# Shaping a minibinder against an archaeal THUMP domain protein

The target, an archaeal THUMP domain-containing protein, possibly one domain of it: MTVLLVTCPVGREGDASLELEWALGNAKVKRTKWRGVLIVFTPLEKAEALKRIIEFETSAIFKITPLDVLVKSDRDEIINIGFELAKTKIKEGDSFAVRCRKRGNKIKSSKDIEIELGGKIKEELNAVVNLSNPKWTVVIEILGTKTGIGILMQEEFIKKDIHF

The starting minibinder, 80 residues long: MSLAEILREMRKLKEKYSSIRVVELAVRNLFKHFRDYLTEEELRELREIKREADYYIRRGEDSDEVYYRAREFVRRVARK

This is the structural model for those sequences.
Amino acid sequence: MTVLLVTCPVGREGDASLELEWALGNAKVKRTKWRGVLIVFTPLEKAEALKRIIEFETSAIFKITPLDVLVKSDRDEIINIGFELAKTKIKEGDSFAVRCRKRGNKIKSSKDIEIELGGKIKEELNAVVNLSNPKWTVVIEILGTKTGIGILMQEEFIKKDIHF
Amino acid sequence: MSLAEILREMRKLKEKYSSIRVVELAVRNLFKHFRDYLTEEELRELREIKREADYYIRRGEDSDEVYYRAREFVRRVARK
Repeated sequence: MTVLLVTCPVGREGDASLELEWALGNAKVKRTKWRGVLIVFTPLEKAEALKRIIEFETSAIFKITPLDVLVKSDRDEIINIGFELAKTKIKEGDSFAVRCRKRGNKIKSSKDIEIELGGKIKEELNAVVNLSNPKWTVVIEILGTKTGIGILMQEEFIKKDIHF
Repeated sequence: MSLAEILREMRKLKEKYSSIRVVELAVRNLFKHFRDYLTEEELRELREIKREADYYIRRGEDSDEVYYRAREFVRRVARK
């Protein structure tokens, strides 16, 4: 099961849903309460899902961010699960950055999460912080009561051109 | 992607989405992935289907007639 955060132009959520369902074949597309933000579930593996979306010609998709898990929007849970995920991918000496974006008010500070999780990864995994060009990005997308977490390489962040 | 897949998706997604939006997406991907396979006559027909779909899209309207024309086009091209 692969989870994707997808952004689209406000008001084009229906078009984006059509494009995603076509490209992925068997996907569940959910609107969030934030306009232009969709959550997508697919049984495809991450690499195949991203390949299909890249190859498909679309007009209503800005960005796709794959997520490894969905958790409750709880500060300690986000940090604990984010660290456990980082342990599986980030090796000693690897560069990384933590990028946390919050939508909604369930979490007080995305910056505090970045600092604490980043410190934990740096100290416990002996990894190197690189905010401009990291090998690994720990992405945290807080969407009200639910939070997506992914450990991504730069090429796994997909941006698409919007053409009319 | 194959023409049979396009035809299958067009039929499936019409049940959930507007006919003219399904056509627009099919046309985009026909041009993207099958331009070299299509004859000049077929490309001319596809461009005409695109013009008709764009007309309805700009007006915020739907058209089953344009959808069935597009679907028959894909079926004919898939058969050759």

The site had two parts. One was a target helix that displayed Leu18 and Trp22 among the acidic Asp15, Glu19 and Glu21. The other was the target stretch from Glu55 through Phe56 and Glu57 to Ser59, mostly loop. The binder met both with its first two helices and nearby loops.

All structures and binding effects here were inferred by computation, not observed. Each trial was compared with the parent sequence, the best design up to that point.

## The central patch and the Glu57 loop

The first trial, Y17V/L25A, was far inferior by the score. In the parent sequence, the binder's loop residue Tyr17 lay against the target's Ser17, Leu18 and Glu21, hydrogen bonding to the last. Leu25, on binder helix 2, reached the target's Leu18, Glu19, Trp22 and Phe56. With both shortened, no reliable complex was predicted, and this trial alone could not say which mattered.

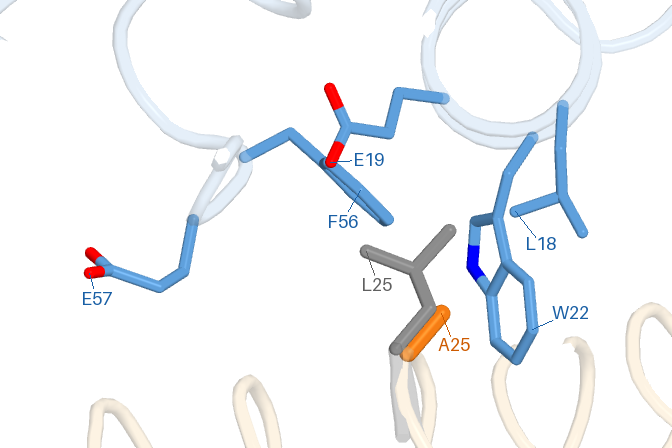
L25A beside the target's Leu18, Glu19, Trp22 and Phe56, with the old side chain gray, the new one orange and target residues blue. Each close-up shows one of several predicted models, with close polar atoms joined by dashes; some don't hold up in repeat predictions, and the text doesn't count them.

With N29E, predicted affinity fell. Asn29 on binder helix 2 had touched the target's Phe56 and Glu57 and hydrogen bonded to the Glu57 backbone. Glutamate rested on Trp22 and Phe56 instead and lost that bond. It cannot donate to a backbone carbonyl as an amide can, and its charge probably suited this acidic site poorly.

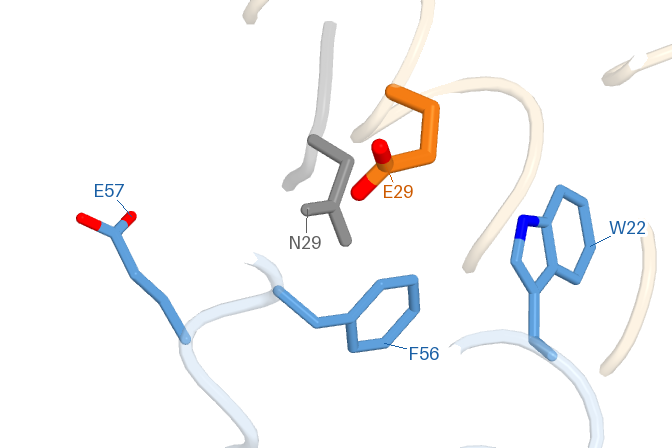
N29E with the target's Trp22, Phe56 and Glu57.

V22I/N29R was also inferior by the score. Ile22 on binder helix 2 kept valine's contact with the target's Leu18. Arg29 leaned on the target's Trp22 and Phe56 and bonded to the backbone of Phe56 rather than Glu57. Asparagine's short reach may fit this loop better, although the two mutations were not separated.

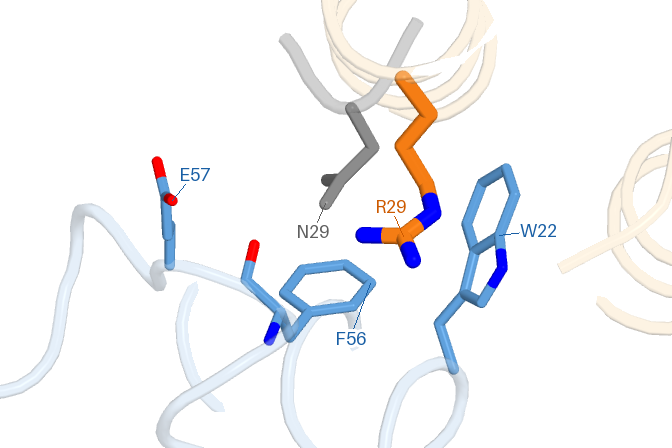
N29R near the target's Trp22, Phe56 and Glu57.

K32R left predicted affinity about level. Lysine and arginine at this helix 2 position both lay against the target's Glu57 and formed a salt bridge with it, so either positive side chain seemed to serve. The parent sequence stayed.

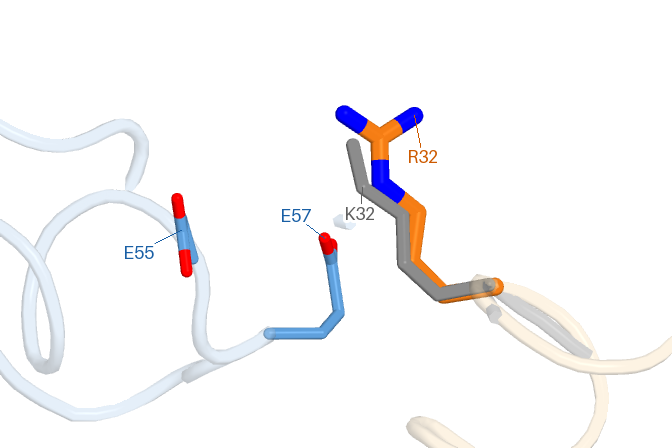
K32R alongside the target's Glu55 and Glu57.

Predicted affinity fell sharply with L13I/L25Y/N29D, and the binder had no dependable placement. Leu13 on binder helix 1 had covered the target's Leu18 and Trp22. The trial put a branch next to its backbone, a bulky ring at central position 25, and an acid at position 29 near the target's Glu57. Any of these could have contributed.

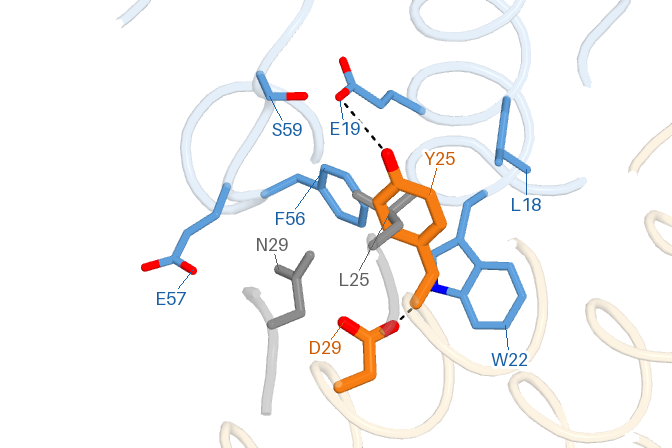
L25Y and N29D among the target's Leu18, Trp22, Phe56 and Glu57.

## Around Trp22 and Leu18

M10E/R28I proved inferior by the score. Met10 on binder helix 1 had rested on the target's Trp22, which glutamate only grazed. On helix 2, Ile28 kept arginine's contact with the target's Glu57 and added Phe164. Weaker cover of the tryptophan and a more negative binder facing an acidic site were both plausible costs.

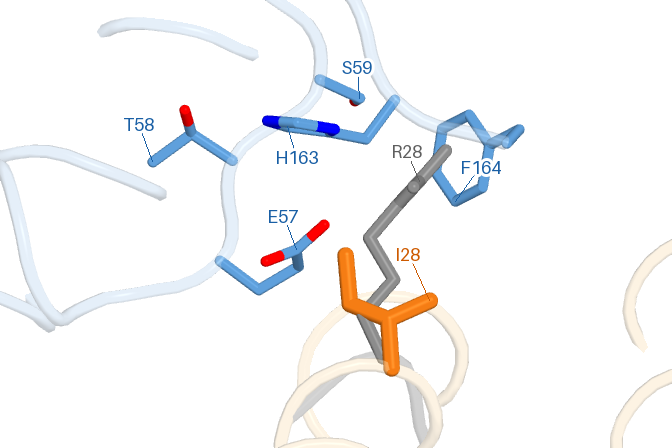
R28I with the target's Glu57, Ser59 and Phe164.

L13V/L25I brought a large fall in predicted affinity. Both new side chains touched the same target residues as the leucines had, while the binder's Ile6 and Ala26 lost the target's Trp22 and its Arg28 gained polar contacts. These shifts did not readily explain so large a drop. Valine and isoleucine branch close to the backbone and may have fitted the helices or the interface less comfortably.

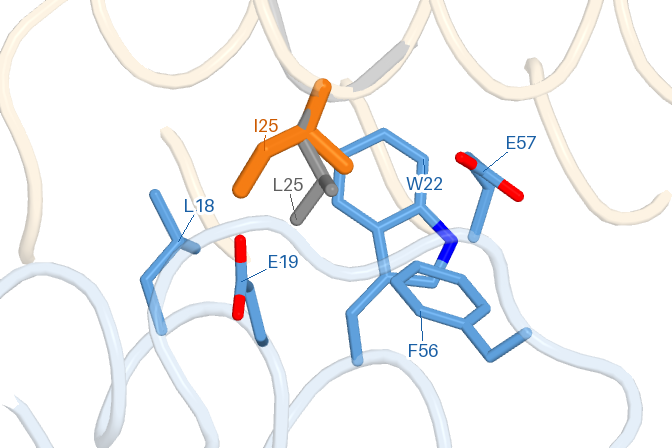
L25I against the target's Leu18, Glu19, Trp22 and Phe56.

The triple mutation I6K/V22P/L25V was far inferior by the score and gave no trustworthy complex. It placed a charge where the binder's Ile6 had met the target's Trp22, a proline where Val22 had met the target's Leu18, and a valine at the center. Proline lacks the backbone NH that a helix relies on, making it a suspect, though an unproven one.

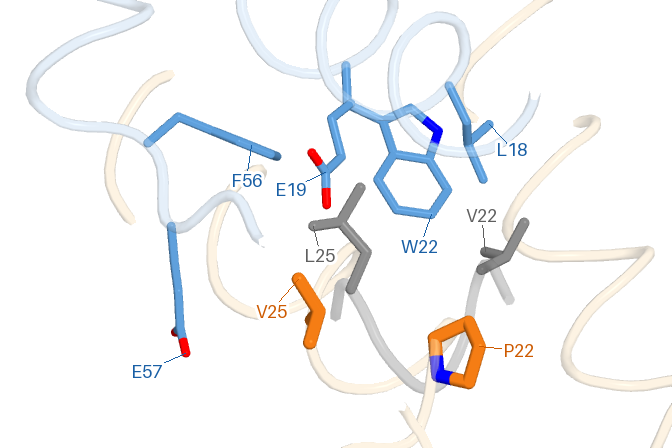
L25V and V22P near the target's Leu18, Trp22 and Phe56.

With L25A alone, predicted affinity rose, and this became the parent sequence. Of leucine's target partners, alanine kept only Trp22, and the binder's Leu13 lost the target's Leu18. However, the binder's Arg28 gained a salt bridge to the target's Glu19 and hydrogen bonds to Ser59 and the Glu57 backbone. The small side chain may have let helix 2 settle more favorably. The result also pointed to Y17V as the liability in the first trial.

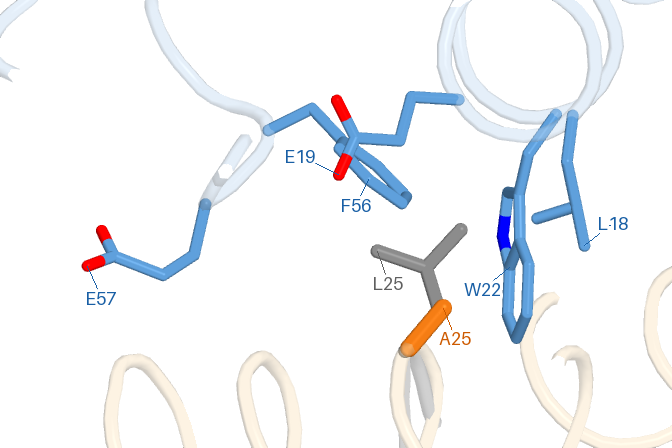
L25A with the target's Leu18, Glu19, Trp22, Phe56 and Glu57.

A25S made predicted affinity fall steeply, leaving no credible binding arrangement. Serine adds just a hydroxyl to the methyl that had touched the target's Trp22. Burying a polar group there without a partner would be costly, and serine also favors helices less. Small size alone was evidently not enough.

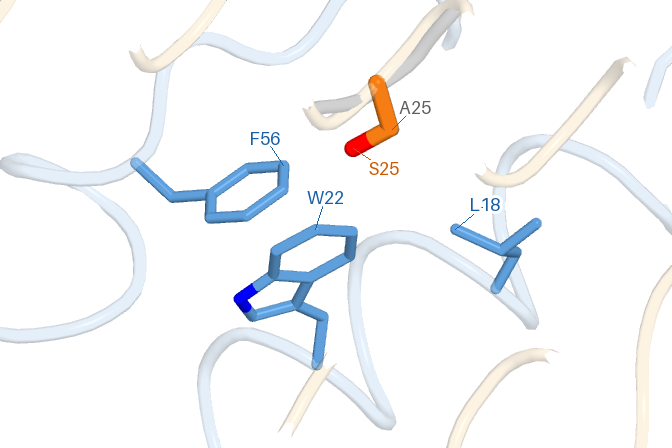
A25S, overlaid on the earlier design's pose, beside the target's Leu18, Trp22 and Phe56.

I6F/A78E was superior by the score, and both mutations were carried forward. Phe6 on binder helix 1 met the target's Trp22 as isoleucine had, and the binder's Met1 and Met10 picked up contacts with that ring. Position 78, on helix 4, had no lasting target contact before or after. Fuller cover of the tryptophan was a reasonable explanation, but neither mutation was tested alone.

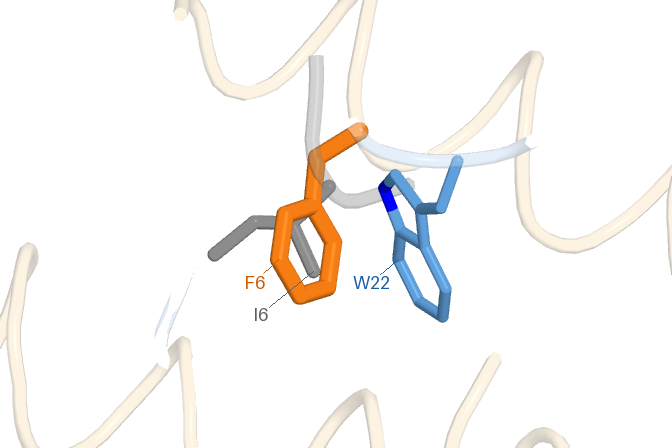
I6F next to the target's Trp22.

F6M was roughly equal by the score, so the binder kept Phe6. Methionine also rested on the target's Trp22, suggesting that a sizeable nonpolar side chain sufficed and an aromatic ring was not required.

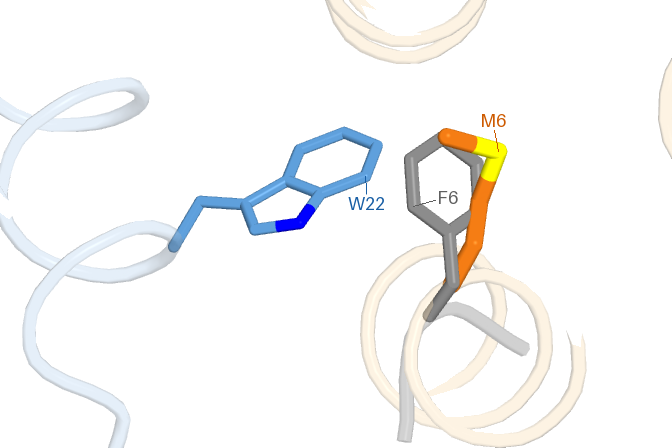
F6M next to the target's Trp22.

## The Glu55 and Phe56 edge

Predicted affinity rose with S19P/K32R/H33F, the next parent sequence. On binder helix 2, His33 had hydrogen bonded to the target's Glu55 backbone, whereas Phe33 lay against Glu55 and Phe56. Arg32 took up a bond to that backbone and still touched Glu57, though without the salt bridge. Position 19 made no sustained target contact either way. K32R had been neutral earlier, so it may have worked here by covering the polar role that phenylalanine gave up. The individual contributions remained unresolved.

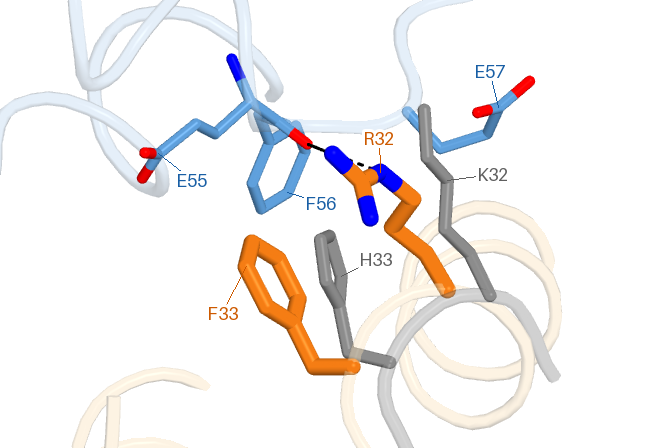
H33F and K32R with the target's Glu55, Phe56 and Glu57.

R32L was inferior by the score. Leucine still touched the target's Glu57 but could not hydrogen bond to the Glu55 backbone, and the binder's Phe33 lost the target's Phe56. A new salt bridge from the binder's Glu5 to the target's Arg52 did not compensate. Position 32 seemed to need a positive, hydrogen-bonding tip.

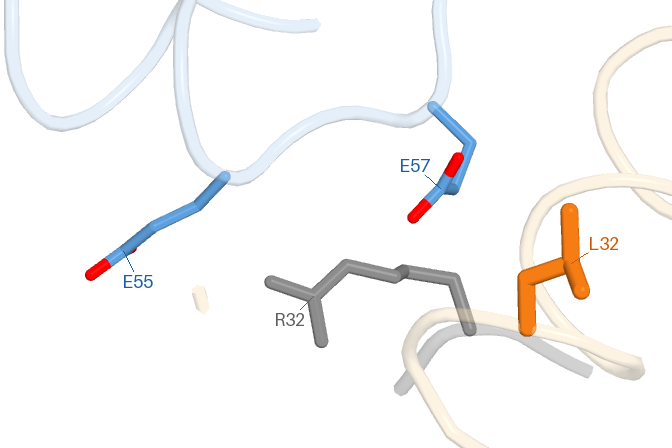
R32L beside the target's Glu55 and Glu57.

## The Glu21 side and the rim

M1V/K16E/E24F caused a large fall in predicted affinity, with no convincing complex. The binder's Met1 had touched the target's Phe56, its Lys16 on helix 1 had formed a salt bridge with the target's Glu21, and its Glu24 on helix 2 had only brushed the target's Ser59. Turning that salt bridge into a pair of like charges was a likely cost, but the other mutations could not be cleared.

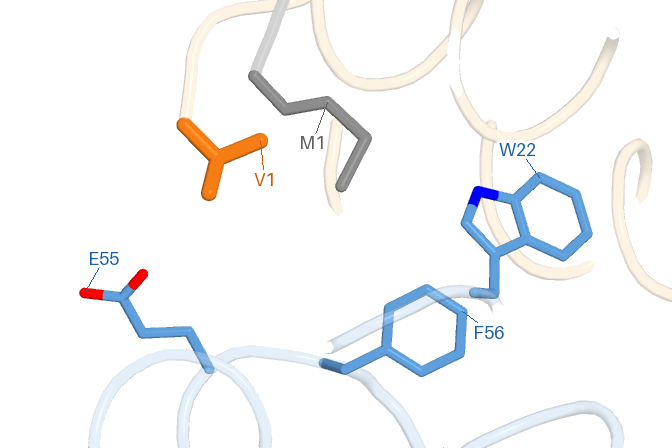
M1V, superimposed on the earlier design's pose, with the target's Trp22, Glu55 and Phe56.

On its own, Y17L was far inferior by the score and left the binding mode uncertain. Leucine is nonpolar but lacks the flat ring and hydroxyl with which the binder's Tyr17 covered the target's Ser17 and Leu18 and bonded to Glu21. Together with the Y17V trial, this suggested that the tyrosine was an anchor.

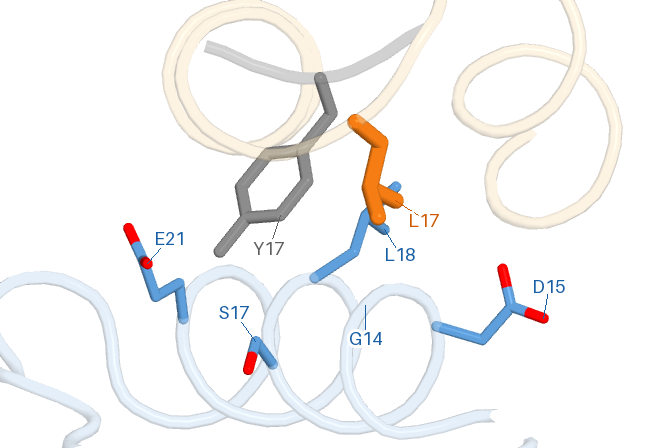
Y17L, placed on the earlier design's pose, near the target's Ser17, Leu18 and Glu21.

Predicted affinity was little changed by E9S/K12N on binder helix 1, and neither mutation was kept. Ser9 touched the target's Trp22 as glutamate had, while Asn12 gave up lysine's hydrogen bond to the target's Gly25 backbone. That bond appeared dispensable, unless the serine offset its loss.

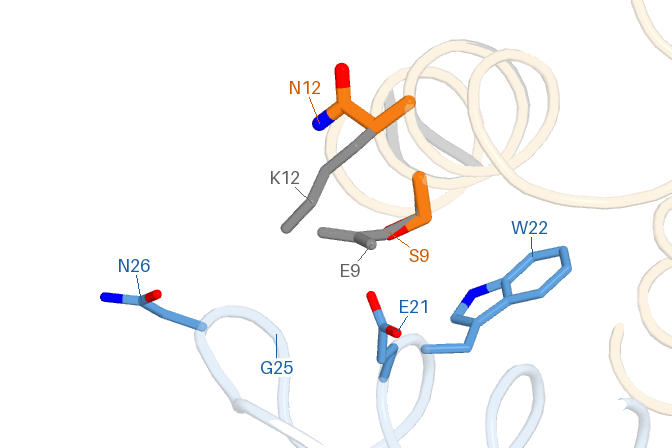
E9S and K12N with the target's Glu21, Trp22 and Gly25.

With M10W/K16Y/F33V, predicted affinity fell. The binder's Trp10 stayed on the target's Trp22, but Tyr16 lost the salt bridge and scarcely reached the target's Glu21. Val33 only skimmed the target's Glu55 and Glu57, leaving Phe56, and the binder's Arg32 lost its backbone bond. New contacts from the binder's Met1 and Phe6 apparently did not make up for weakening both flanks.

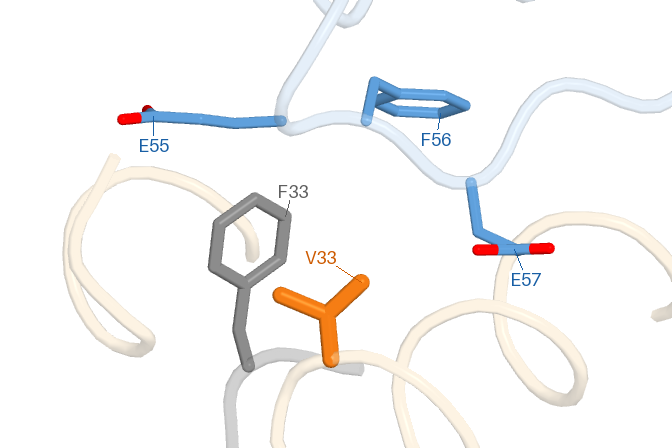
F33V beside the target's Glu55, Phe56 and Glu57.

## What this target wants

The best design carried I6F/S19P/L25A/K32R/H33F/A78E. It was far superior to the start by the score, with a confidently predicted interface.

Its sequence: MSLAEFLREMRKLKEKYSPIRVVEAAVRNLFRFFRDYLTEEELRELREIKREADYYIRRGEDSDEVYYRAREFVRRVERK

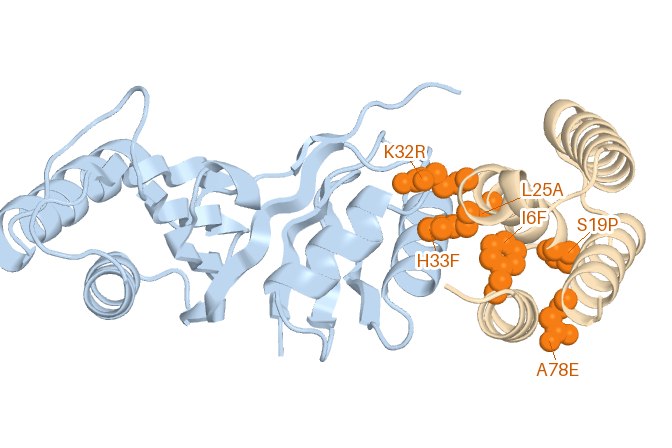
The final complex, with the target pale blue, the binder pale orange and side chains that differ from the start as orange spheres.

The predictions favor nonpolar cover around the target's Trp22: phenylalanine or methionine at binder position 6, with Met10, Leu13 and Val22 nearby and a compact alanine at 25. On one flank, they favor the binder's Tyr17 against the target's Leu18 and Glu21, with Lys16 supplying a positive partner for Glu21. On the other, they favor Arg28 reaching the target's Glu19, Glu57 and Ser59, Asn29 and Arg32 bonding to the target's backbone, and Phe33 against its Phe56. Binder positions 9 and 12 looked more forgiving.

Single mutations argue against serine at binder position 25, leucine at 17 or 32, and glutamate at 29. Combined mutations add more tentative warnings against branching near the backbone at 13 and 25, proline at 22, charges at 6 and 10, and giving up the positive charges at 16 and 28.